# Side-chain recognition between a minibinder and LpqH

The target was lipoprotein LpqH from Mycobacteriaceae.

Target sequence: MVCQAMGGNMNIAIGQGTTGISAVVSEGDTPTVTAVGLGNVNGVTLAVGAGAGEATAVKDGNTYKISGNATGIDMANPMSPVNKPFEIEVTCP

Starting binder sequence: DNNSERKARELLEVFLRGLREMKKAKEKGDKKLIKKAYAKYRKKLEEYKNSGNGAYLNMAFTGLEEVKEDPDYVDAFIRFVKLFL

All structures and binding outcomes described here were predicted by computation, not measured.

## Helix 3 and the target's loops

The first mutant, N58Q/E66I, raised predicted affinity over the starting binder and became the incumbent, the design to beat and build on. Binder N58 had hydrogen-bonded to the backbone of target G20 and G39; the longer glutamine instead reached the target's G17 backbone and S22. Binder I66 gave up glutamate's hydrogen bond to target N40 but still lay against target N40 and M75. Either the added reach or a nonpolar neighbor for methionine may have helped.

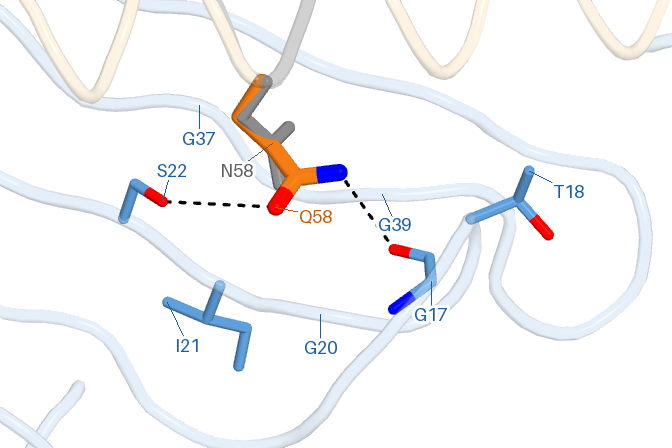
N58Q near target G17, G20, S22 and G39, with the old side chain gray, the new one orange and target residues blue. These views use one predicted model apiece and draw its polar contacts as dashes; some don't hold up in repeat predictions, and the text doesn't count them.

For predicted binding, N50L/E65D was inconsequential, and the incumbent stayed. Binder loop position 50 only grazed target M6 with either side chain. On helix 3, D65 hydrogen-bonded to target T18, against which glutamate had packed, while binder T62 gained contacts with target T18 and N40. New hydrogen bonds may do little more than replace those made with water.

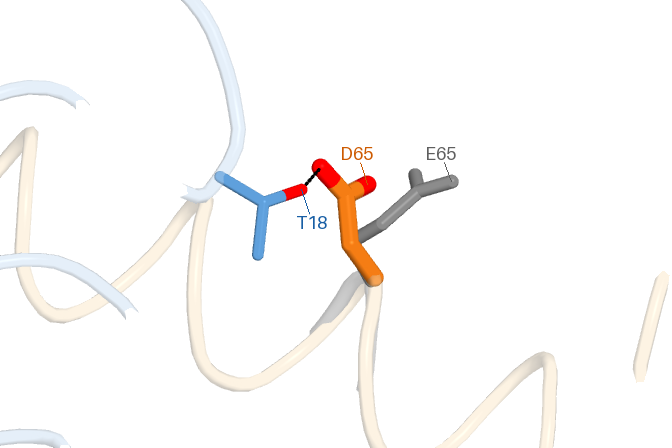
E65D beside target T18.

## The aromatic contacts and their neighbors

Here is what Y56N/F77W did: it lowered predicted affinity. On binder helix 3, Y56 had rested against target A35 and G49 and hydrogen-bonded to the A50 backbone, whereas asparagine made no lasting contact. Binder G54 also lost its hydrogen bond to target N11. On helix 4, W77 retained phenylalanine's contacts with target T45, I73 and M75, making the missing tyrosine the likelier cause.

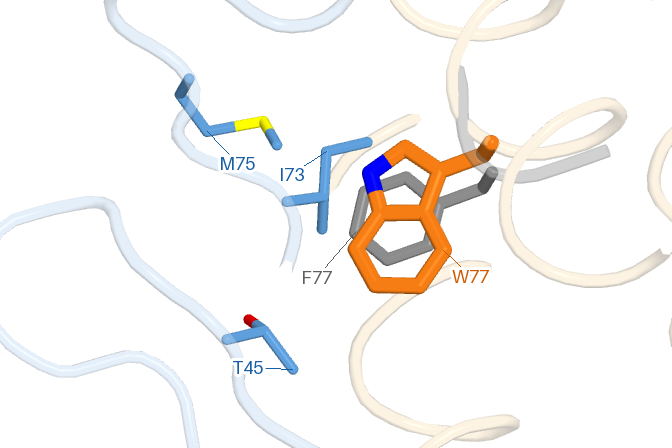
F77W against target T45, I73 and M75.

Relative to the incumbent, R79W/F84T was predicted to strongly disfavor complex formation, and no reliable bound arrangement emerged. On the incumbent's helix 4, R79 had hydrogen-bonded to the backbone of target M79, and F84 had covered target A47, V48, G49 and A52. Threonine was probably too small and polar for that patch, although losing arginine could also have mattered.

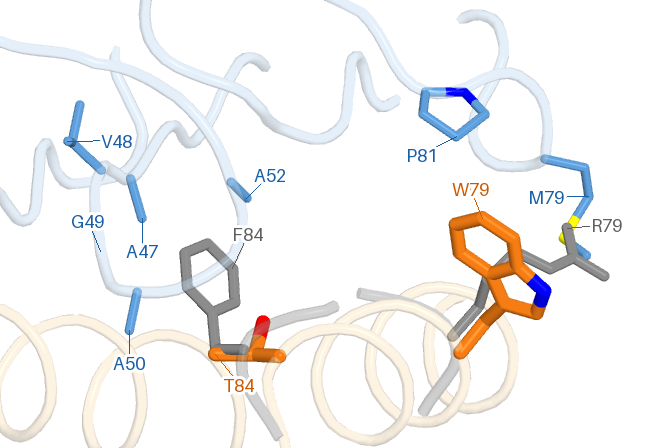
R79W/F84T laid onto the incumbent's pose, near target A47, V48, G49, A52 and M79.

With A55H/Y73N, modelled affinity fell far below the incumbent's, and the binder could not be placed with confidence. On helix 3, A55 had fitted against target strand residues including A35 and V36, where histidine may have lacked room. On helix 4, Y73 had met target M75 and P78, nonpolar partners less suited to asparagine. Either substitution could have been responsible.

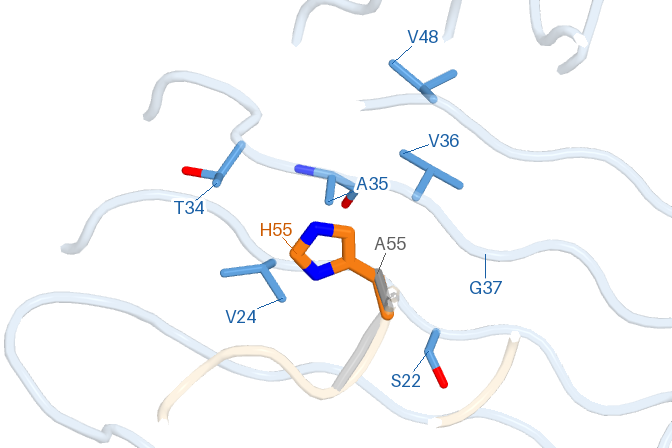
A55H laid onto the incumbent's pose, near target S22, A35 and V36.

## Helix 1 and the approach to helix 3

For binding to the target, E5R/F15Y was computed to be beneficial, and this mutant became the incumbent. Neither helix 1 position touched the target steadily, before or after. Binder T62 gained packing against target N40, but the contacts offered no direct explanation; an effect on the binder's own fold was possible.

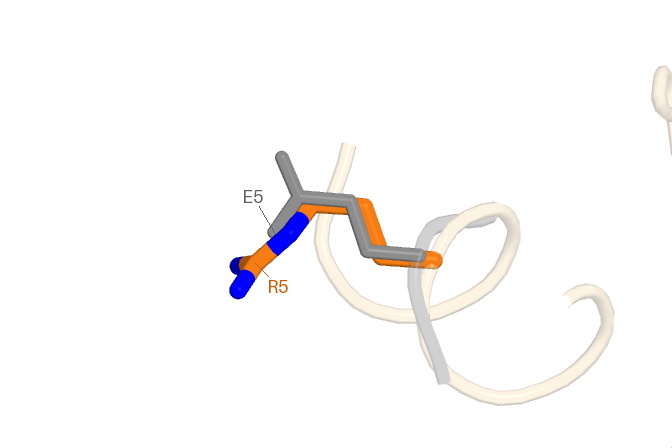
E5R, with no target residue close enough to be drawn.

The effect of A55E/M59Y was to lower predicted affinity sharply, leaving no trustworthy model of the complex. On binder helix 3, A55 had sat against target A35 and V36, while M59 had only brushed target A47. As with histidine, a larger polar residue at position 55 accompanied a severe loss, suggesting a tight site, though the bulky tyrosine could have contributed.

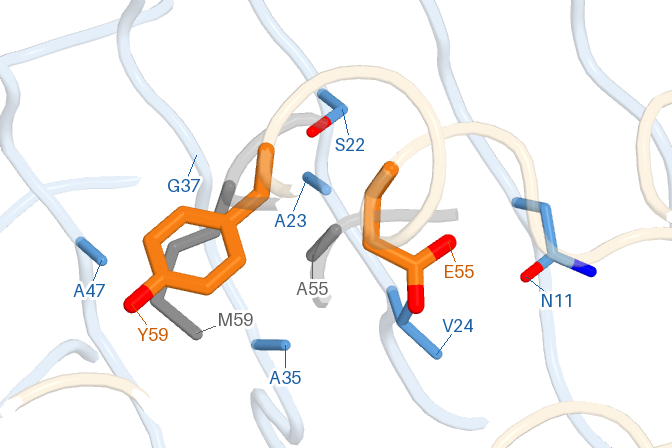
A55E/M59Y near target S22, V24, A35 and A47.

Against the incumbent, D1N/G52A seemed to disfavor complex formation in the model. The binder's first residue lost a faint contact with target G7. In the loop before helix 3, alanine kept glycine's glancing contacts with target M6, N11 and V24 and also skimmed N9. These shifts explained little; perhaps the loop needed glycine's backbone freedom.

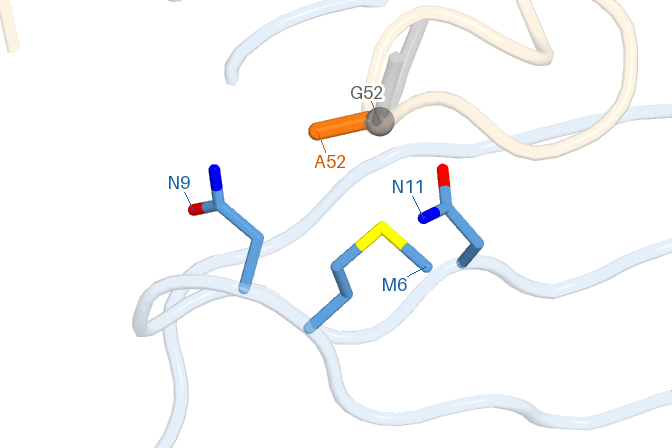
G52A near target M6, N9 and N11.

## Helix 4 and the adjoining end of helix 3

In the mutant F80I/L83F, expected affinity was lowered. Binder F80 had spanned target T71, G72 and I73; isoleucine lost T71 and picked up P81. Binder position 83 exchanged target A52 for T71 and P81, and binder F77 lost target M75. The rearranged helix 4 face apparently fitted less well, perhaps because a flat ring at position 80 covered the strand better than a branched side chain.

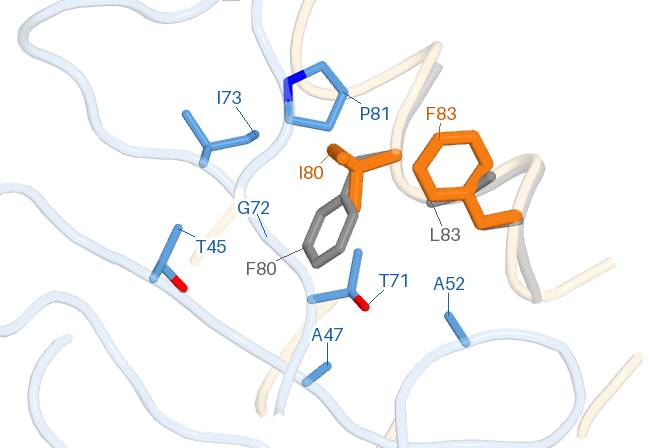
F80I/L83F near target A52, T71, G72, I73 and P81.

For predicted binding, E65L/Y73M was harmful. Both binder positions kept their partners: target T18 for position 65, and target M75 and P78 for position 73. Elsewhere, binder Q58 rearranged its contacts and binder T62 lost target N40. Methionine may have been a poorer fit than the rigid ring, or leucine ill suited to a polar neighbor; the contacts did not settle it.

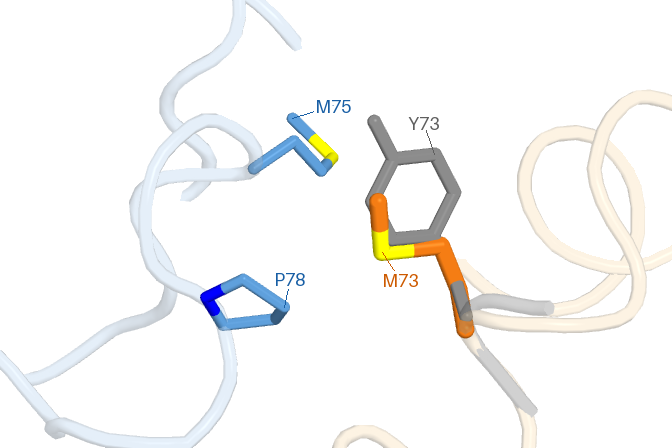
Y73M beside target M75 and P78.

What R79L/F80A did was to cut predicted affinity severely, with no dependable binding pose remaining. Leucine could not supply arginine's side-chain hydrogen bond to the target M79 backbone, and alanine could hardly cover target T71, G72 and I73. This agreed with a need for binder F80 without isolating it.

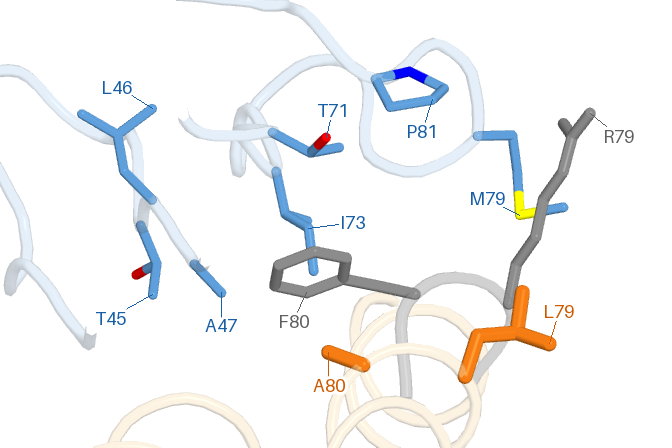
R79L/F80A laid onto the incumbent's pose, near target T71, I73 and M79.

Relative to the incumbent, I66Y/R79H was calculated to disfavor complex formation greatly. Binder Y66 retained target N40 and M75, adding a hydrogen bond to N40 and packing against T45. Binder H79, however, lost the bond to target M79 and scarcely reached target P81. Binder Q58 also lost packing with target G20, as did binder T62 with target G39 and N40, so tyrosine may have gained its contacts at its neighbors' expense.

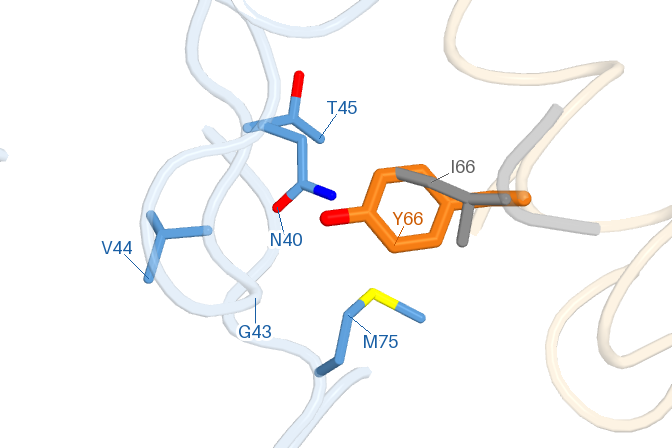
I66Y near target N40, T45 and M75.

## The flanks of the interface

With G54M/R79K, computed affinity fell below the incumbent's. On helix 3, M54 preserved the backbone hydrogen bond to target N11 and added packing against target N11, A13 and S22. On helix 4, K79 preserved the bond to target M79 and also met target P81. The contacts did not explain the decline: a more extensive interface was not necessarily a better one.

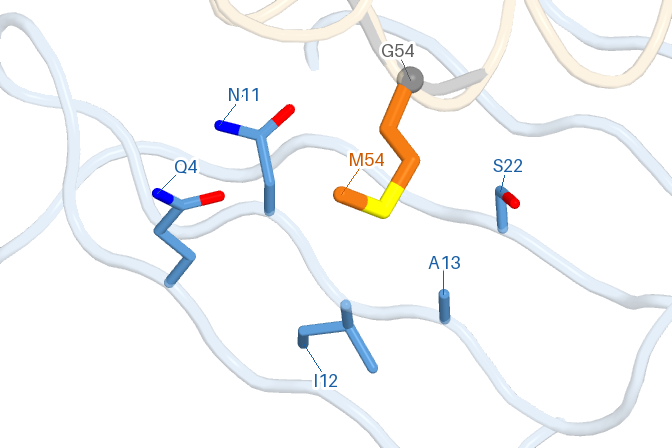
G54M near target N11, A13 and S22.

For modelled binding, G52A/A76L was very harmful, and the binder's placement became uncertain. On helix 4, A76 had nestled against target P78, where leucine may have been too large. Binder G52, which had lightly touched target M6, N11 and V24, had also become alanine in a milder loss. That pointed to A76L, alone or in combination, for the extra damage.

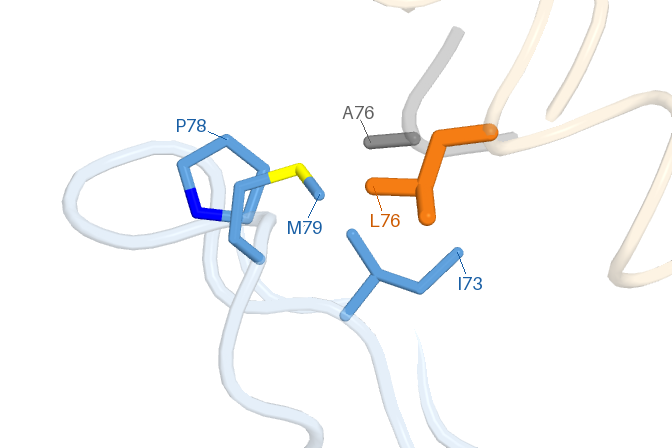
A76L near target I73, P78 and M79.

Here is what D1S/V14A did: it raised predicted affinity, making this mutant the incumbent. Serine lost the terminal aspartate's slight contact with target G7, and binder position 14, on helix 1, had no persistent target contact in either form. The contacts left the gain unexplained.

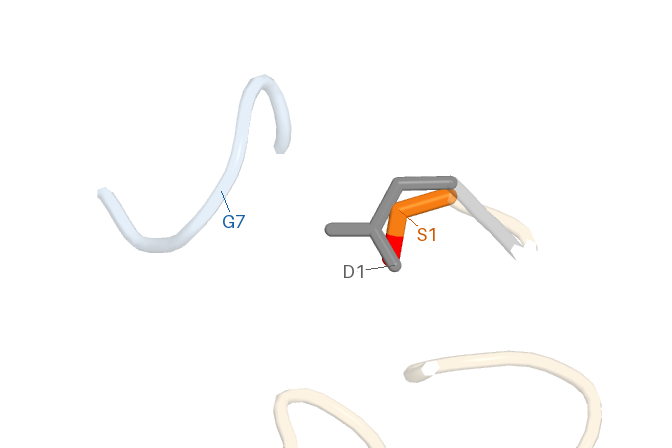
D1S near target G7.

Compared with that incumbent, S51R/Y73D appeared in the prediction to strongly disfavor complex formation, yielding no credible pose. Binder loop residue S51 had made no steady contact, whereas Y73 had leaned on target M75 and P78. A short, charged aspartate probably suited that nonpolar surface poorly, although the new arginine could not be excluded as a cause.

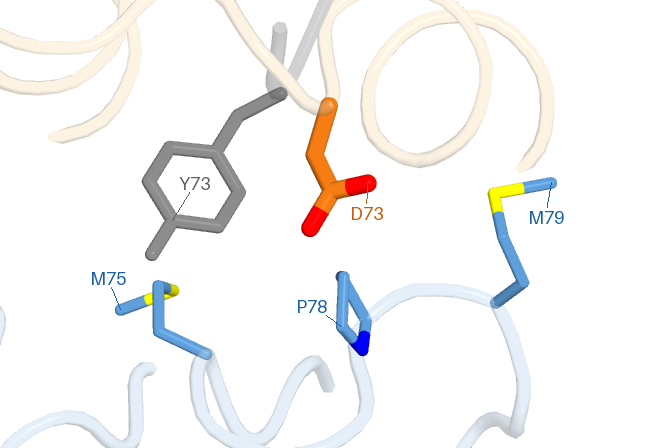
Y73D laid onto the incumbent's pose, near target M75, P78 and M79.

## The interface as a whole

The best design carried D1S/E5R/V14A/F15Y/N58Q/E66I. It was predicted to bind far better than the starting binder, through a confidently modelled interface.

Final binder sequence: SNNSRRKARELLEAYLRGLREMKKAKEKGDKKLIKKAYAKYRKKLEEYKNSGNGAYLQMAFTGLEIVKEDPDYVDAFIRFVKLFL

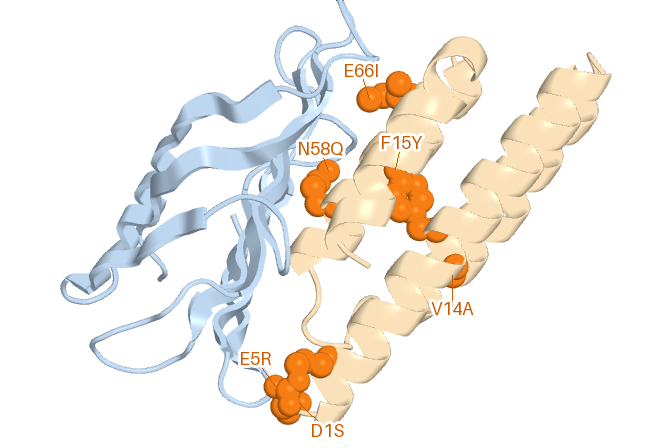
The final complex, with the target pale blue, the binder pale orange and side chains that differ from the start as orange spheres.

Because substitutions came in pairs, preferences at single positions remained inferences. On binder helix 3, the predictions favored small residues at 54 and 55 against the target's strands, tyrosine at 56 beside target A35, G49 and A50, glutamine at 58 reaching the target G17 backbone, and a compact nonpolar residue at 66 beside target N40 and M75.

On helix 4, they favored aromatic rings over largely nonpolar surface: Y73 on target M75 and P78, F77 on target T45, I73 and M75, F80 along target T71 to I73, and F84 over target A47 to G49. Alanine suited position 76. Every mutant replacing binder R79 fared worse, although its hydrogen bond was not among the final design's contacts.

The predictions argued against bulk at binder positions 55 and 76, replacing the glycines at 52 and 54, and trading the interface rings for small or polar side chains.